# Fitting a minibinder to the helices of a restriction endonuclease S subunit

This site asks a binder to cover exposed nonpolar side chains while also accommodating the arginines, glutamates and glutamines around them. Burying hydrocarbon is generally favorable, but taking water away from a charge is costly unless a partner replaces it.

The target is restriction endonuclease subunit S from Bacillota, possibly a single domain of it: MVDFRTYEVVKLEDVAEYARAKQGKIYPAGTSTLQISATRGGIGFLSEPGYVHTKNVAIIPQAGIDPLYFNIAMQRNIDLFMHKYATGINIQEHEVGKFPIYLHDYETQKAIVAMFRQLEHEMEVERDTVNALKDLKSNTLKNMFV

The starting design is a 68-residue minibinder: MLPVLKQLIKEIFKEAGLEDAADKVTSIFSKFVPEDGDDDDDDDEDDVDLFKVIVTEVLKRYQKRSKQ

Backbone model:
Amino acid sequence: MVDFRTYEVVKLEDVAEYARAKQGKIYPAGTSTLQISATRGGIGFLSEPGYVHTKNVAIIPQAGIDPLYFNIAMQRNIDLFMHKYATGINIQEHEVGKFPIYLHDYETQKAIVAMFRQLEHEMEVERDTVNALKDLKSNTLKNMFV
Amino acid sequence: MLPVLKQLIKEIFKEAGLEDAADKVTSIFSKFVPEDGDDDDDDDEDDVDLFKVIVTEVLKRYQKRSKQ
Repeated sequence: MVDFRTYEVVKLEDVAEYARAKQGKIYPAGTSTLQISATRGGIGFLSEPGYVHTKNVAIIPQAGIDPLYFNIAMQRNIDLFMHKYATGINIQEHEVGKFPIYLHDYETQKAIVAMFRQLEHEMEVERDTVNALKDLKSNTLKNMFV
Repeated sequence: MLPVLKQLIKEIFKEAGLEDAADKVTSIFSKFVPEDGDDDDDDDEDDVDLFKVIVTEVLKRYQKRSKQ
């Protein structure tokens, strides 16, 4: 069934298109970014179409790979990648293609994304609860001093 | 694996000041991760880094939005 321990180790260039971001180009939702100039290994993700600063490589996974899953897979191995390929504060663009991806099957990718989204939802519920309690507390204090 | 994750989640959320959410987050993981009472740590450590990344990224996004 779903087995998080079963994956292939592949290179980013084998499963994604990547290139240094172009000024003025709008990238699609689902684009991952990796900062390669003046970098500490910053990874970004576009939830909506948008611009990407030219200090980044823009990365679009192939069809059949969930874009959010792919971003999580990059986050997983960023320290390994930076340790091996960063030269000072820069990364060469062509070396981004060598980024190691632990690639699960699609059923497992869907499970990972579902887990991520459920956690996001639960954190939103927690925020809404805290904000409602703050509003109640604030209104109670105002009424006490009226 | 689940006991290791439970402790990891508890520590991450304690440092973020969100201890009250830790049990709820752990219960969500139990839906996706089989409970094993007798795990081999070498195998489970590969899975643990994946789940740590998931939790950390969700929490990072939550904290970013809370600043707004």

All structures and outcomes here come from computation, with no measured affinities behind them. Each step substitutes binder residues in the running best, initially the starting design.

## 1. L18A and S66T

Binder L18, in helix 2, grazes target M123, while S66, in helix 3, grazes target R127. Replacing them with alanine and threonine is expected to lower affinity, so neither substitution is kept.

T66 packs against R127, but A18 has no steady contact, and binder V58 loses target E120. Shortening the leucine may remove support near the interface, though the two effects can't be separated.

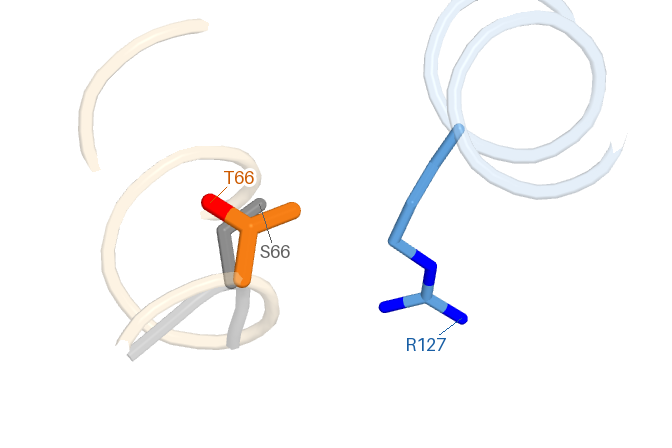
S66T beside target R127, with the old side chain in gray, the new one in orange and target residues in blue. Dashes in these pictures mark polar contacts in a single prediction; the description keeps to bonds found in a majority of the models.

## 2. L50D and Y62L

Both positions lie in helix 3. L50 nestles among target F4, R76 and I112, and Y62 rests on target M123 and R127. Compared with the running best, the pair produces far looser predicted binding and is dropped.

The model cannot place this variant reliably. Aspartate near R76 sounds attractive, but it would put a charge against F4 and I112, a plausible source of trouble. Losing the tyrosine ring may also contribute.

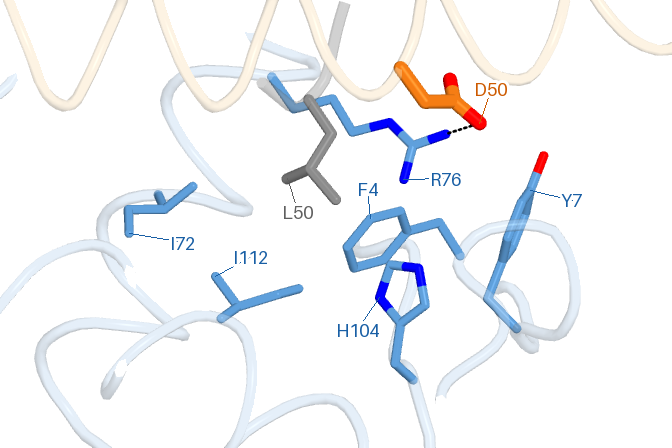
L50D with target F4, Y7, I72, R76, H104 and I112.

## 3. K31T

K31, in helix 2, only brushes target Q118. Carrying K31T, the design is predicted to bind much like the running best, which stays unchanged.

Threonine makes no lasting target contact, suggesting that the lysine contributes little here.

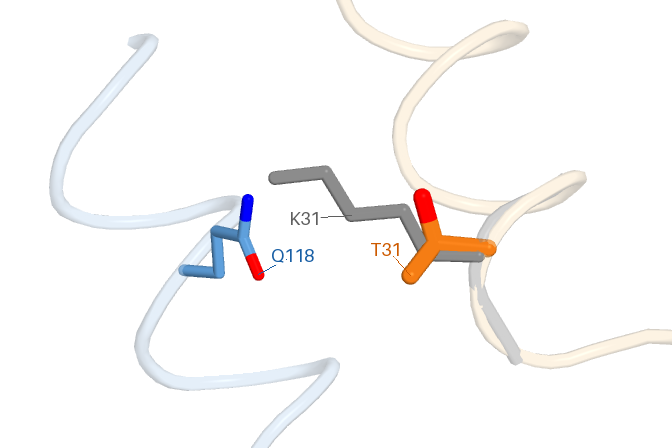
K31T near target Q118.

## 4. F29R and L50D

F29, in helix 2, covers target M115 and L119, while L50 sits against target F4, R76 and I112. The binder bearing both substitutions is predicted to stick far worse than the running best and is set aside.

No dependable bound arrangement emerges. Each substitution puts a charge where a hydrophobic side chain meets nonpolar surface, so either could be responsible.

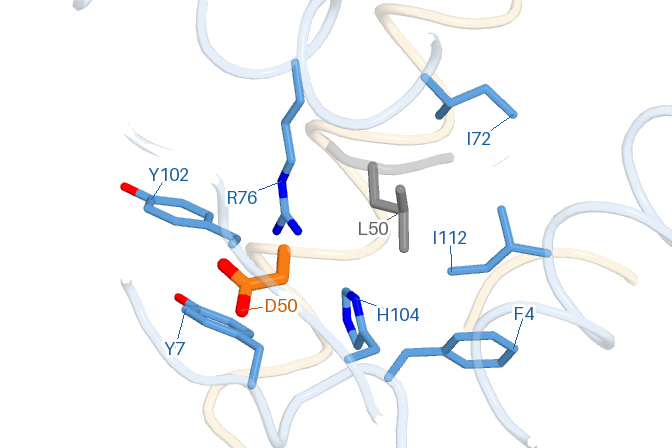
L50D, with the variant overlaid on the earlier design's pose, among target F4, I72, R76, I112 and their neighbors.

## 5. I54V

I54, in helix 3, leans on target F116. I54V is expected to leave affinity intact and is not carried forward.

Valine keeps F116 and also touches target I72 and M115. Binder V53 gains I72, while A21 loses target E126. The packing apparently adjusts to a slightly smaller branched side chain.

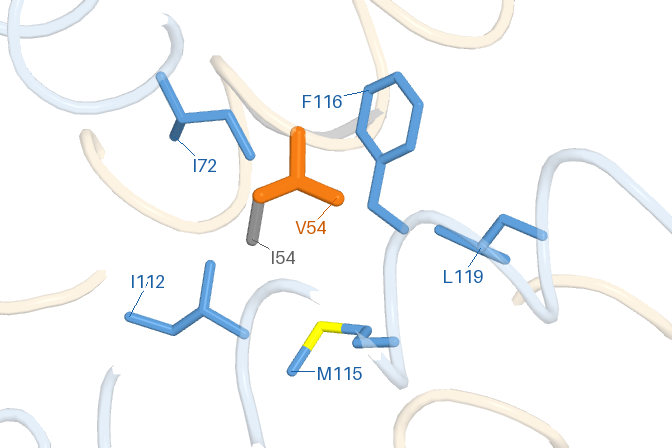
I54V among target I72, I112, M115, F116 and L119.

## 6. I28Y and Y62V

I28, in helix 2, lies across target Q118, L119 and E122, and Y62 meets target M123 and R127. Together, the substitutions produce looser computed binding than the running best, and both are discarded.

Y28 hydrogen-bonds to the backbone of target A114 and packs against M115 and Q118, giving up L119 and E122. V62 touches target E120, M123, E124 and R127, with a backbone hydrogen bond to R127. New hydrogen bonds evidently don't guarantee a gain. Losing the L119 contact or the ring at 62 may outweigh them.

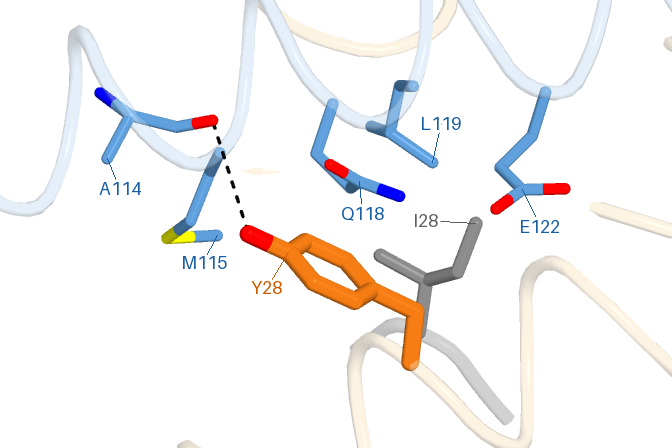
I28Y with target A114, M115, Q118, L119 and E122.

## 7. D47V

D47, in an acidic stretch of helix 3, touches target F4 and forms a salt bridge with target R5. Carrying D47V, the design is predicted to be a stronger binder, and it becomes the running best.

Valine packs against both F4 and R5. An aromatic ring and an arginine's hydrocarbon stem probably suit it better than they suit a carboxylate. Nearby, binder D46 gains a hydrogen bond to target Y7 and a salt bridge to R76. The salt bridges from binder D49 to R76 and from binder R61 to target E120 disappear, so the gain accompanies a wider rearrangement.

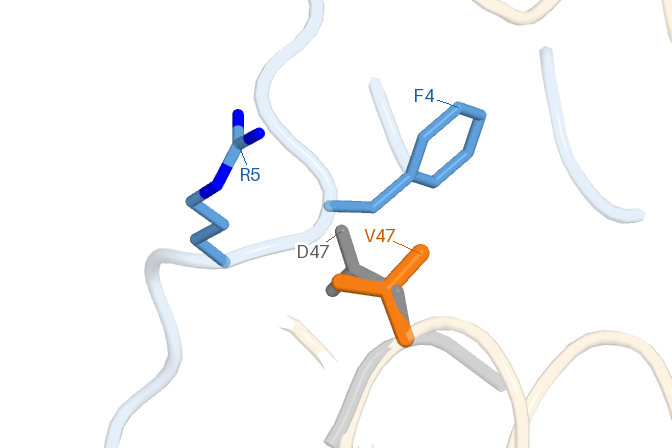
D47V against target F4 and R5.

## 8. V58N

V58, in helix 3, contacts target F116, L119 and E120. The binder bearing V58N is modelled to stick about as well as the running best, so valine stays.

Asparagine retains those neighbors and hydrogen-bonds to the F116 backbone, while binder F29 loses L119. The new bond may offset the cost of burying an amide.

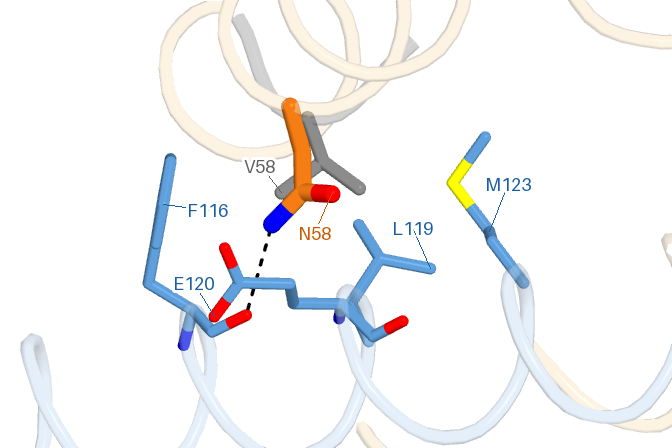
V58N with target F116, L119, E120 and M123.

## 9. V53T

V53, in helix 3, rests against target Q75 and R76. V53T is expected to leave affinity essentially unchanged and is not adopted.

Threonine makes the same contacts. It has nearly valine's shape, and these polar neighbors probably tolerate its hydroxyl.

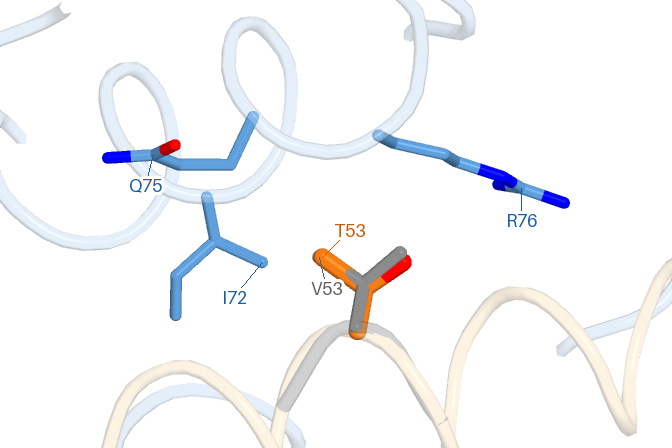
V53T beside target I72, Q75 and R76.

## 10. D46Q and I54V

D46 hydrogen-bonds to target Y7 and engages target R76 through both a salt bridge and a backbone hydrogen bond. I54 now touches target I112 and F116. The pair produces predicted binding equivalent to the running best, and neither is retained.

Q46 loses the salt bridge but keeps both hydrogen bonds, while V54 trades I112 for M115. The charge at 46 seems dispensable in this combination.

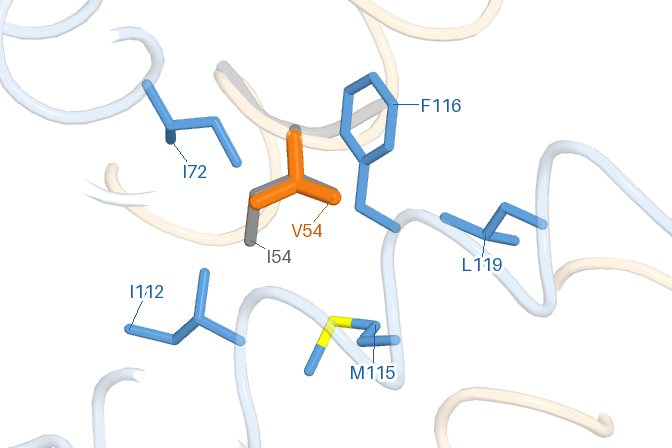
I54V amid target I72, I112, M115, F116 and L119.

## 11. F51W

F51, in helix 3, packs against target F4 and M115. Carrying F51W, the design is predicted to be a weaker binder than the running best, so phenylalanine stays.

Tryptophan keeps the same partners, but binder L50 loses target I112 and binder R61 loses a hydrogen bond to target N71. Salt bridges gained from binder K24 to target E122 and from R61 to E120 apparently don't compensate. The larger ring may disturb the neighboring packing.

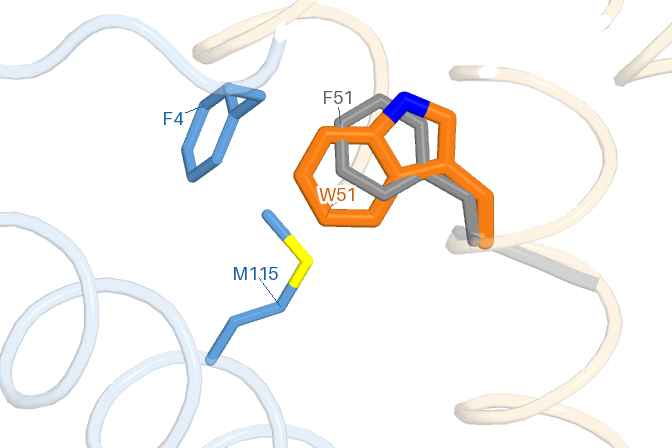
F51W against target F4 and M115.

## 12. L50F and V58Y

L50 fits among target F4, R76 and I112, and V58 among target F116, L119 and E120. The binder bearing both aromatic replacements is predicted to stick far worse than the running best and is rejected.

F50 leaves F4 and reaches target I72 and H104. Y58 adds target M123 and a hydrogen bond to the L119 backbone. Meanwhile, binder D46 loses its R76 salt bridge and binder E57 loses F116. The added bulk may keep helix 3 from seating well.

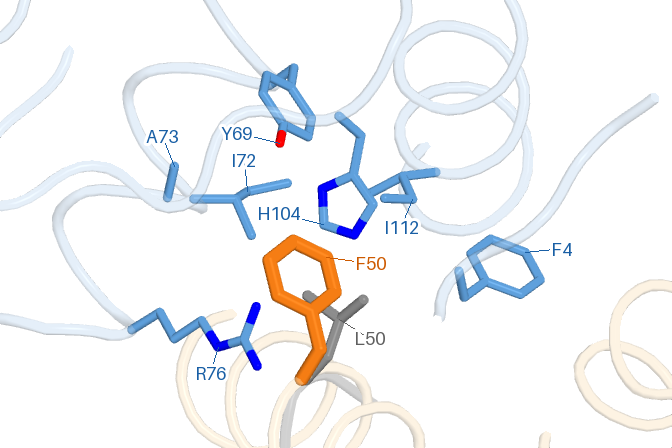
L50F surrounded by target F4, I72, R76, H104, I112 and their neighbors.

## 13. I28V and F32Y

In helix 2, I28 touches target Q118, L119 and E122, and F32 touches target F4, A114 and M115. The pair is expected to raise affinity, and both substitutions join D47V in the running best.

V28 keeps Q118 and L119, and Y32 keeps F4 and M115. Neither gains a partner, so the contacts don't explain the improvement, and neither can be credited alone.

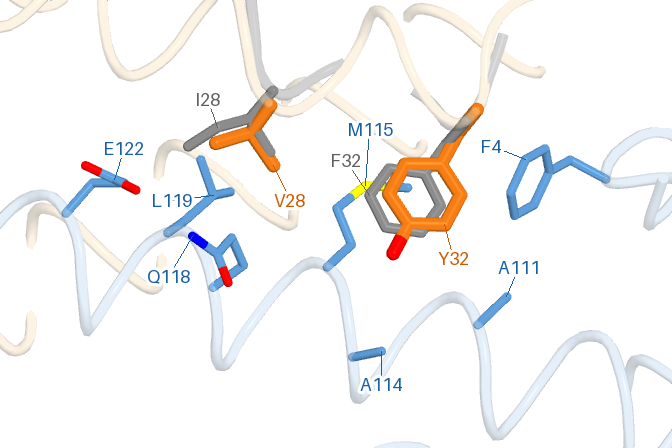
I28V and F32Y with target F4, A111, A114, M115, Q118, L119 and E122.

## 14. V58Y and S66E

V58 sits against target F116, L119 and E120, while S66 now hydrogen-bonds to target R127. Compared with the running best, the pair produces looser predicted binding and is not kept.

E66 forms a salt bridge with R127, and Y58 extends to target M123. However, binder Y62 loses R127, and E57 again loses F116. That repeat of step 12 makes crowding by Y58 a reasonable suspect, though it is never tested alone.

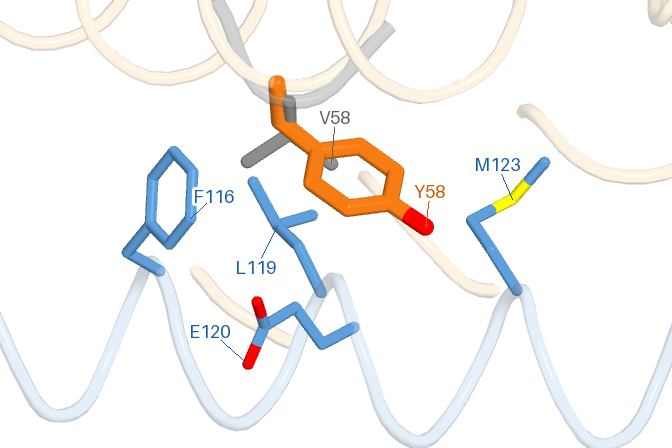
V58Y with target F116, L119, E120 and M123.

## 15. L18Y and L50D

L18 lies just within reach of target M123, and L50 packs against target F4, R76 and I112. Carrying both substitutions, the design is predicted to be a far weaker binder, leaving the running best unchanged.

Again the model finds no reliable placement. L50D has now accompanied this result with three different partners, which points to the cost of burying its charge, although it never appears alone.

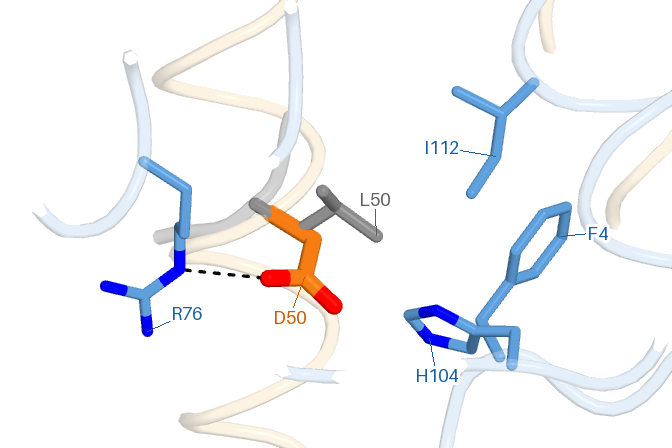
L50D near target F4, R76, H104 and I112.

## 16. A21M and S66E

A21, in helix 2, makes only glancing contact with target E126, and S66 hydrogen-bonds to target R127. The binder bearing A21M and S66E is predicted to stick better than the running best, and both are kept.

M21 stretches across target M123, E126 and R127, and binder V25 gains M123. E66 forms a salt bridge with R127, while Y62 loses its backbone hydrogen bond there. Added nonpolar coverage and charge pairing could both help, and their shares are unknown.

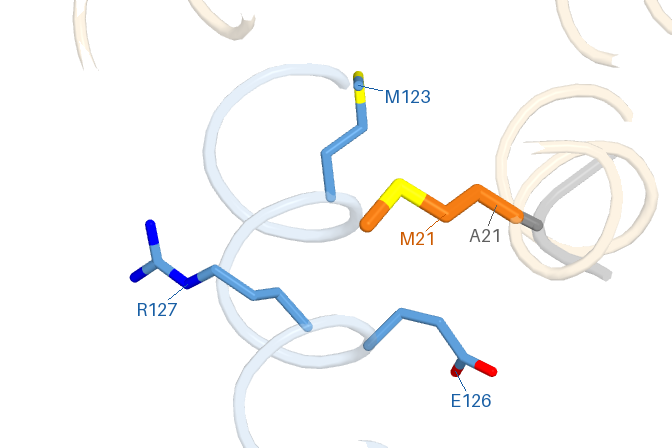
A21M against target M123, E126 and R127.

## What this target wants

The overall best carries A21M, I28V, F32Y, D47V and S66E. It has a confidently modelled interface and is predicted to bind far better than the start.

Its sequence is: MLPVLKQLIKEIFKEAGLEDMADKVTSVFSKYVPEDGDDDDDDDEDVVDLFKVIVTEVLKRYQKREKQ

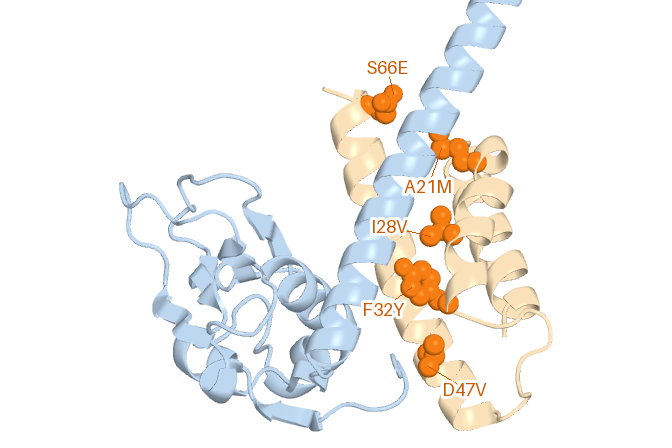
The final complex, with the target in pale blue, the binder in pale orange and side chains that differ from the start as orange spheres.

The predictions favor a closely fitted hydrophobic face on binder helices 2 and 3. L50 and F51, with V47 and Y32, cover the target patch around F4, I112 and M115. V25, V28, F29, I54 and V58 continue along target M115, F116 and L119, and F13, M21 and Y62 cover M123. The best-supported choices are valine over aspartate at 47, phenylalanine over tryptophan at 51, and leucine at 50. Valine is tolerated at 54, as are threonine at 53 and asparagine at 58.

Charges sit around the rim, where binder D43 and D44 meet target R5, D46 meets R76, R65 meets E124, and E66 meets R127. The predictions argue against a charge at 50, probably also at 29, and against extra bulk at 50, 51 or 58, though most of that evidence comes from paired substitutions. They give no reason to sacrifice snug packing for another hydrogen bond or salt bridge.